User: The target is a DUF3793 family protein from Tindallia: MKQCYYHDLSDPKGFQRWITEKLAPVLLAVKPAEMLCFSGKDEEGKTRIRMIQEYINQVPCVNFRQFSMQNGRQKILFYHQRKMMEILQDSRNLRFLNTQGYAEAKNMEDYLDVLVLKISTGKIPHEIGVFLGYPLKDVLGYMGHPSLKLTKVNGWKIYGNPSVSDRTYEAIEKAKNIIRRQLEMMEPDQVISQFC

The starting design is a 79-residue minibinder: MSEELYRRAEELIEEIIRAPDEIDAFVELFELEDMLPKADIEDIRRLLAEARKQKLSEFAKFSFEELEKELRKEEEKRR

Predicted starting complex, target first:
Amino acid sequence: MKQCYYHDLSDPKGFQRWITEKLAPVLLAVKPAEMLCFSGKDEEGKTRIRMIQEYINQVPCVNFRQFSMQNGRQKILFYHQRKMMEILQDSRNLRFLNTQGYAEAKNMEDYLDVLVLKISTGKIPHEIGVFLGYPLKDVLGYMGHPSLKLTKVNGWKIYGNPSVSDRTYEAIEKAKNIIRRQLEMMEPDQVISQFC
Amino acid sequence: MSEELYRRAEELIEEIIRAPDEIDAFVELFELEDMLPKADIEDIRRLLAEARKQKLSEFAKFSFEELEKELRKEEEKRR
């Protein structure tokens, strides 16, 4: 099981290609967010995280939240500002999140504050799937709703009728393929400078 | 639409009416929405009009408002 990423600091272009591909769905506003785990205990880990943040700062519509886990690992939530707003303006998502401890949240930053607190102080909450752009149906199925049965696994566990989930999966894969092709032809700085 | 599909829509609307909480109502709503591409929109509207003649929970009211939005989207597609 892969928990956190390590990257050789002697290959900064390889690292930039890797992160650009990992964030492709967020960069293209297909997903509202992606969460990645990094080692941050030593000076190399701190340097790696700073390099990522400086690199991503080139994309003003993509923000991030770094936070520490109890075991010293660092997580970074990268999110597309507009797409996250869309997710958090969806009435069904809001009503669901209110049942999960978000009822006092007033704006996007408040919702993200609650999410980060839950992740950093406990188990990964099931509702994170909404923030990651997965269909609410699949989040509810993963939480154990008795009327939602596992249908297949394709990027995540898909429950009930797969139609909306398949469309989401295809959009994510398309975004990854677009960025992979661009990285074959351009340097990472050139690719990332196109967004926003 | 088929008699089987009509009966299923009727059942799902009744389950929304009886849903004990918002999450149970959403699960039935998801299935109802999945059938909309194959449904006769006017039949669904007739079923909704009949359902609205009774007292509805907050969960049913919200779900039916959401269904109306999806019906309008489906109508726009068919134009």

How does it sit on the target?

Expert: Binder helix 2 supplies most of the interface. Its Ile23 lies against target Phe96 and Leu140, Phe30 against target Leu136, Lys137 and Leu140, and Phe26 against target Arg92 and Arg95. Along the target's loops, binder Asp24 hydrogen-bonds to His145, binder Val27 meets His145 and Leu148, and binder Asp34 touches Asn161.

From helix 4, binder Phe62 covers target Ser91, Arg92 and Arg95. Target Arg92 also touches binder Leu29 and forms salt bridges with binder Glu33 and Glu66, while target Arg95 pairs with binder Glu22.

All structures here are modeled, so every effect on binding is a prediction rather than a measurement.

User: What does Phe62Leu do to the binder?

Expert: It is predicted to weaken binding. The phenylalanine ring spans target Ser91, Arg92 and Arg95, whereas the leucine variant cannot be placed reliably. A flat aromatic face probably suits these arginines better than a smaller, branched side chain.

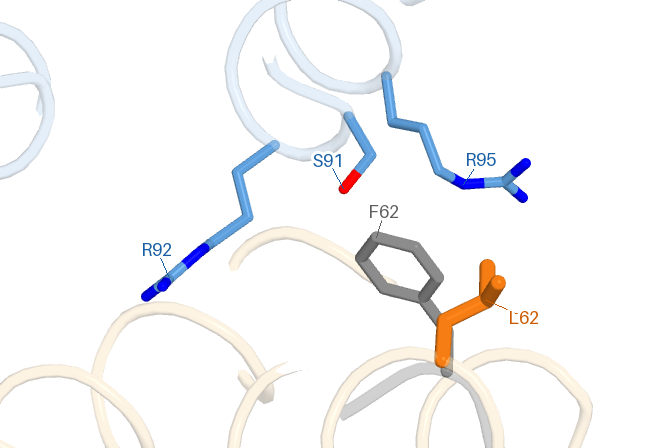
Phe62Leu is shown with the old side chain in gray, the new one in orange, and target Ser91, Arg92 and Arg95 in blue. Each close-up shows one of several predicted models, with close polar atoms joined by dashes; the text counts only contacts that most of the models share.

User: What about Glu22Asn, Phe30Leu, Glu33Pro and Phe62Tyr together?

Expert: This variant ranks far lower than the start, which remains the working design. It removes two acids that pair with target Arg95 and Arg92, alters two contacting rings and puts proline in a helix. No dependable binding position emerges, and no single mutation can be blamed.

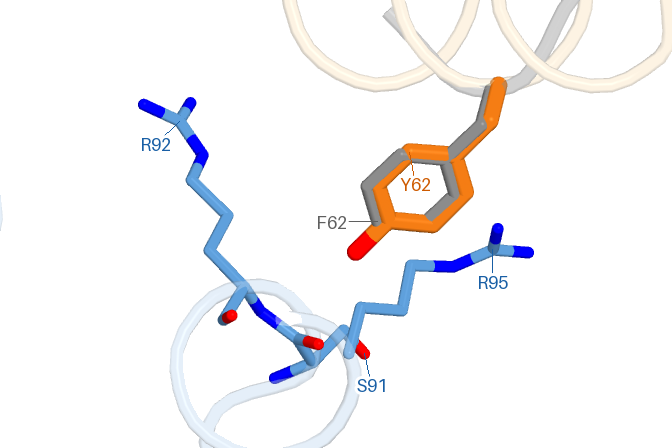
Phe62Tyr is overlaid on the earlier design's pose beside target Ser91, Arg92 and Arg95.

User: And Glu28Tyr?

Expert: It ranks higher and becomes the working design. Glu28 has no consistent target contact, and the tyrosine only grazes target Ser147. Elsewhere, binder Phe26 gains target Phe96 and Leu136, while binder Phe30 loses target Leu140. The benefit may come indirectly from this altered packing.

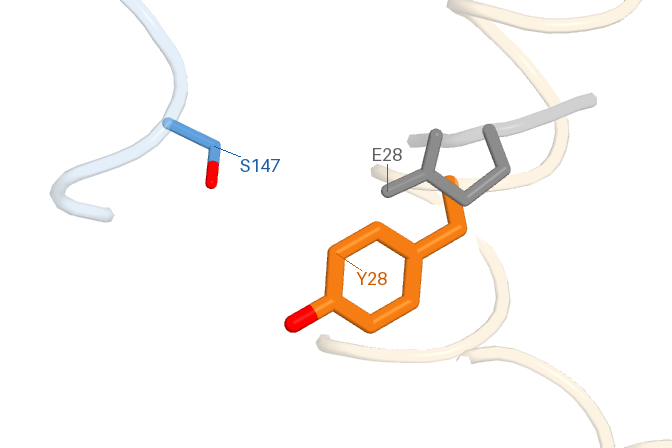
Glu28Tyr appears beside target Ser147.

User: How does Glu66Asp compare with that design?

Expert: It is expected to hurt badly. Aspartate keeps the salt bridge to target Arg92 but, being one carbon shorter, no longer rests against it. Binder Leu29 and Phe30 gain contact with that arginine, while binder Phe26 loses target Phe96 and Leu136. Charge alone seems insufficient here.

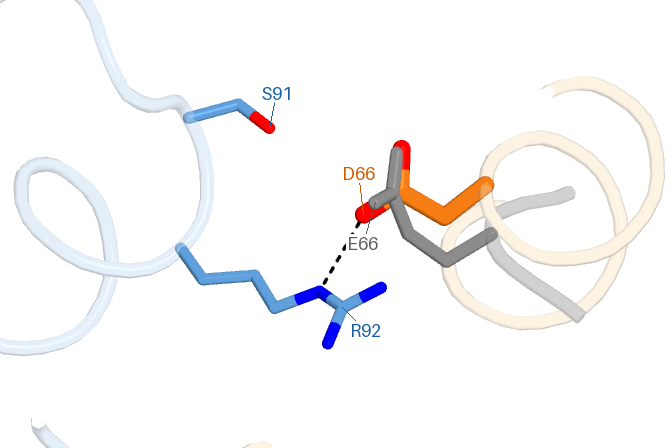
Glu66Asp is drawn with target Ser91 and Arg92.

User: What happens with Asp24Ser, Phe26Trp, Phe30Ala and Phe62Leu?

Expert: The combination is predicted to be strongly deleterious, and its placement is uncertain. It changes the hydrogen-bond partner of target His145, enlarges the ring beside target Phe96 and removes the ring beside target Lys137. Phe62Leu is unfavorable alone, but the others' shares are unknown.

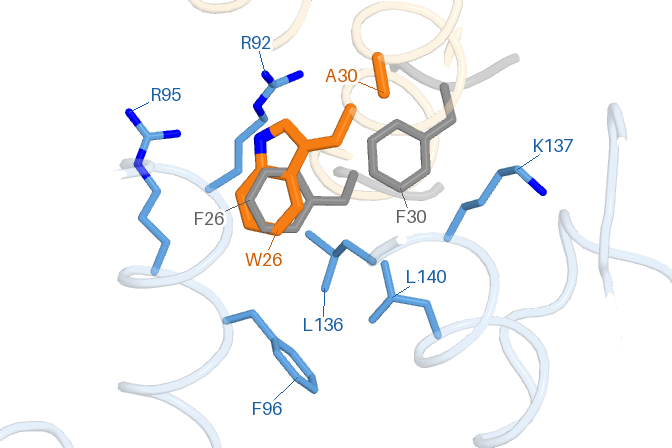
Phe26Trp and Phe30Ala appear among target Arg92, Arg95, Phe96, Leu136, Lys137 and Leu140.

User: And Glu22Tyr, Phe59Leu, Phe62Ala and Glu66Asp?

Expert: They rank far lower than the working design. Tyr22 touches target Arg95 without the former salt bridge, Leu59 loses a faint contact with it, and Ala62 merely brushes it where the ring lay broadly. Asp66 pairs with both target Arg92 and Arg95, apparently without making up for the lost packing.

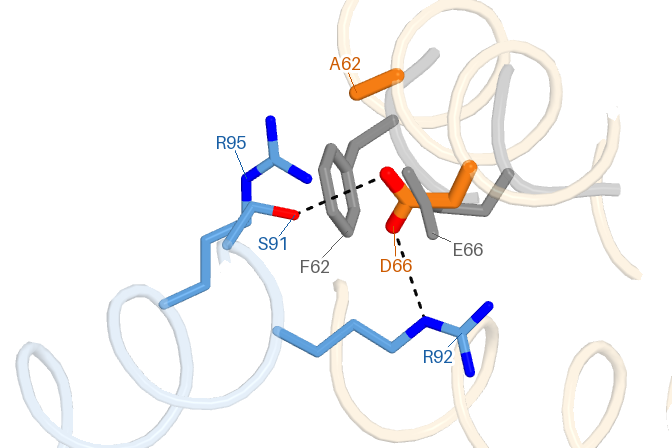
Glu66Asp and Phe62Ala are shown with target Ser91, Arg92 and Arg95.

User: What does Glu66Ile do?

Expert: Binding is predicted to weaken. Isoleucine still lies against target Arg92 but cannot form the salt bridge. Binder Phe62 loses that arginine, and binder Phe26 loses target Phe96 and Leu136. The penalty is smaller than with aspartate, suggesting that packing matters here alongside charge.

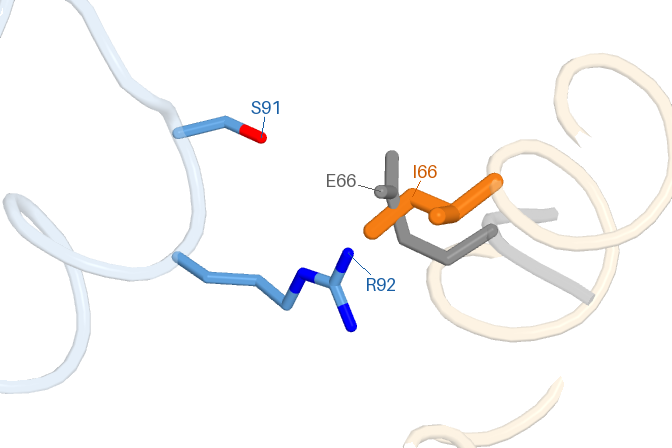
Glu66Ile appears next to target Ser91 and Arg92.

User: How do Leu29Met, Phe30Leu, Phe62Met and Glu66Lys fare?

Expert: Together they are expected to hurt severely. Two interface rings disappear, and a positive lysine replaces an acid paired with target Arg92. Repulsion and poorer packing are plausible causes, though the modeled complex is too uncertain to show new contacts.

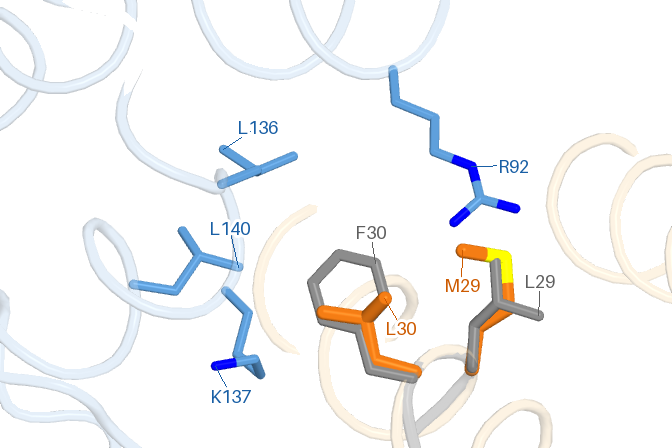
Phe30Leu and Leu29Met are superimposed on the earlier design's pose with target Arg92, Leu136, Lys137 and Leu140.

User: What about Leu29Glu?

Expert: It ranks much lower. Leucine only skims target Arg92, whereas glutamate forms a salt bridge to it. Binder Glu66 loses its own bridge, however, and binder Phe26 loses target Phe96. Although binder Ile23 gains target Thr99 and binder Phe30 gains target Arg92, the new acid may be displacing a more useful partner.

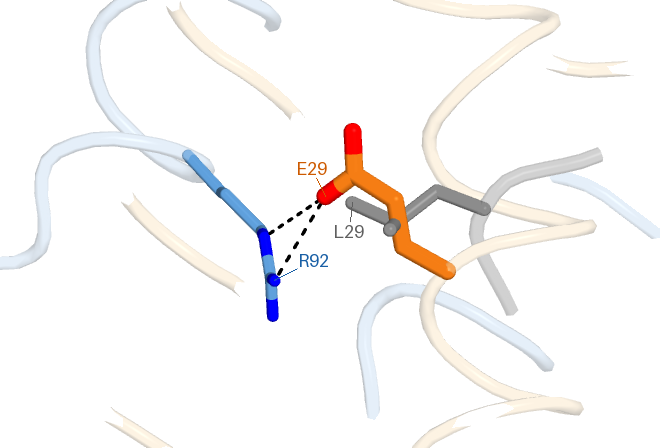
Leu29Glu is drawn beside target Arg92.

User: And Leu29Phe?

Expert: This mutation is predicted to be deleterious. The ring makes fuller contact with target Arg92, binder Glu70 pairs with that arginine, and binder Phe30 regains target Leu140. Binder Ile23 loses target Phe96, but the contacts do not clearly explain the result.

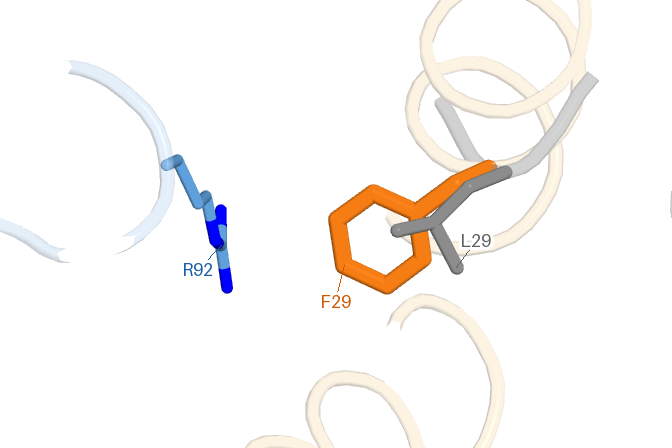
Leu29Phe is shown with target Arg92.

User: What is the effect of Glu33Gly?

Expert: It is predicted to weaken binding greatly. Glycine removes an acid that pairs with target Arg92, and the variant has no convincing bound arrangement. Glycine also tends to destabilize helices, so both effects may contribute.

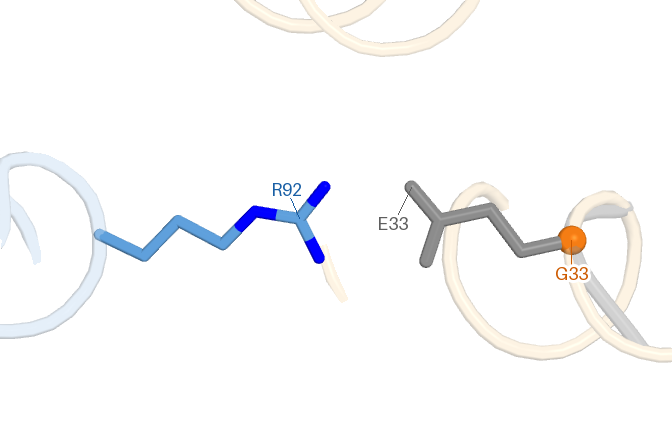
Glu33Gly is laid onto the earlier design's pose near target Arg92.

User: How about Val27Ala?

Expert: It is expected to help, and it joins Glu28Tyr in the working design. Alanine keeps valine's contacts with target His145 and Leu148. Binder Tyr28 now rests on target His145 and Ser147, and target Leu140 trades binder Ile23 for Phe30. The smaller side chain may let the helix settle closer to the loop.

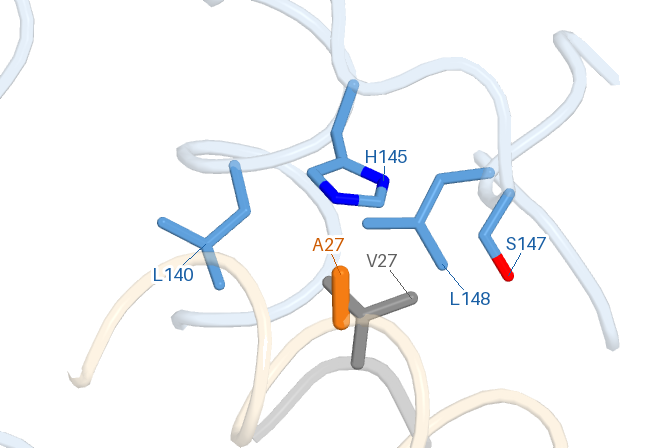
Val27Ala appears with target Leu140, His145, Ser147 and Leu148.

User: What does Glu58Asp do?

Expert: The variant ranks lower than the updated working design. Aspartate turns a glancing contact with target Arg95 into a salt bridge, while binder Asp34 loses one with target Lys137. That exchange may be unfavorable, though the contacts do not show why.

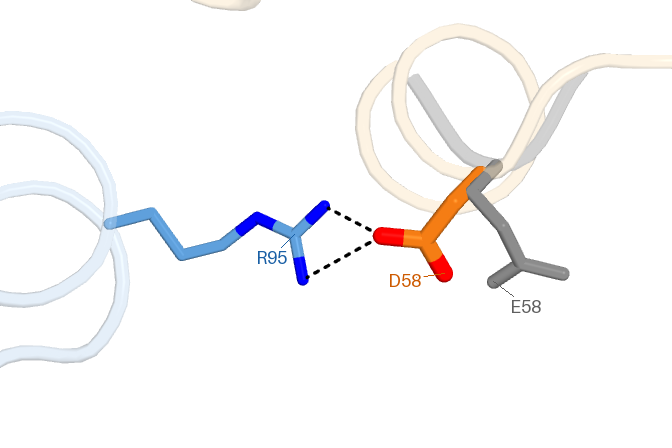
Glu58Asp is drawn next to target Arg95.

User: What about Ile23Val, Phe26Leu, Phe30Tyr and Glu31Ala?

Expert: The set is predicted to be beneficial, and all four enter the working design. Val23 keeps target Phe96 and adds Thr99. Leu26 holds target Arg92 and Phe96 but releases Arg95 and Leu136. Tyr30 retains target Leu136, Lys137 and Leu140 and adds Arg92. Ala31 gives up a hydrogen bond to target Ser147, lightly brushing it and Leu148.

Binder Ala27 gains a backbone hydrogen bond to target Ser147 and loses Leu148, while binder Asp34 gains target Gly160 and loses its bridge to Lys137. Smaller side chains around a retained ring may fit more snugly, but no mutation can take individual credit.

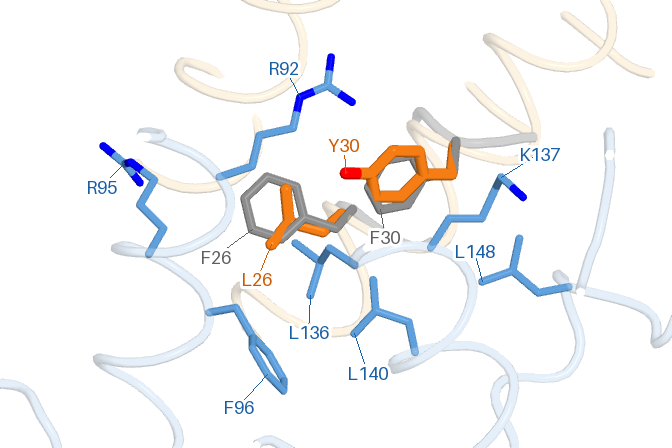
Phe30Tyr and Phe26Leu are shown among target Arg92, Arg95, Phe96, Leu136, Lys137, Leu140 and Leu148.

User: And Asp34Leu?

Expert: It ranks lower. Leucine still touches target Gly160 and Asn161 but loses aspartate's hydrogen bond to the Asn161 backbone. Binder Tyr30 gains a hydrogen bond to target Arg92, which apparently does not compensate. The loop probably prefers a polar partner.

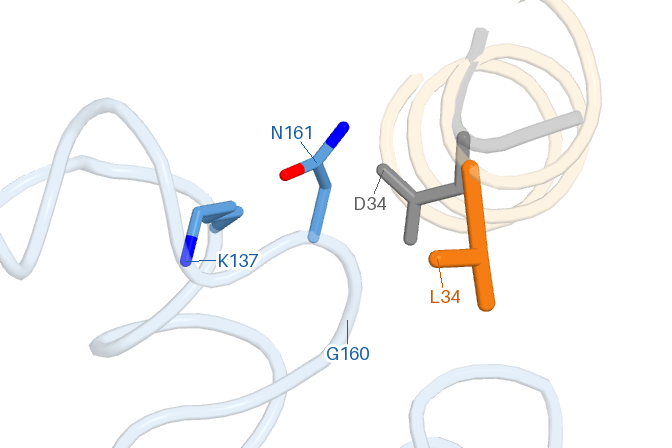
Asp34Leu appears with target Lys137, Gly160 and Asn161.

User: Which design ranks highest overall, and what does this target want?

Expert: The best carries Ile23Val, Phe26Leu, Val27Ala, Glu28Tyr, Phe30Tyr and Glu31Ala. It ranks far higher than the start and has a confidently predicted interface.

Its sequence is: MSEELYRRAEELIEEIIRAPDEVDALAYLYALEDMLPKADIEDIRRLLAEARKQKLSEFAKFSFEELEKELRKEEEKRR

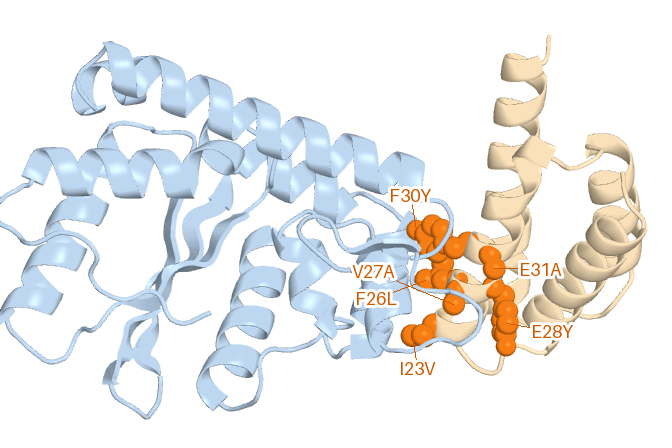
The whole final complex shows the target in pale blue, the binder in pale orange, and side chains differing from the start as orange spheres.

The predictions favor surrounding target Arg92 and Arg95 with acids and an aromatic face. Single mutations support keeping binder Glu33, Phe62 and Glu66. Binder Glu22 also forms a salt bridge, though its contribution is not isolated.

Along the target's His145 to Leu148 loop, they favor a small alanine at binder position 27 and tyrosine at 28, with Asp24 retaining its hydrogen bond. Binder Asp34 suits the backbone of target Asn161. Toward target Phe96, Leu136 and Leu140, they favor modest hydrophobic side chains at binder positions 23 and 26 and a ring at 30, with alanine nearby at 31, although that evidence comes from combined mutations.

They disfavor shortening binder Glu58 or Glu66, replacing the acids at 34 or 66 with hydrophobic residues, removing the ring at 62, putting helix breakers at 33, and placing glutamate or phenylalanine at 29. An added salt bridge or contact needs to be weighed against what it displaces.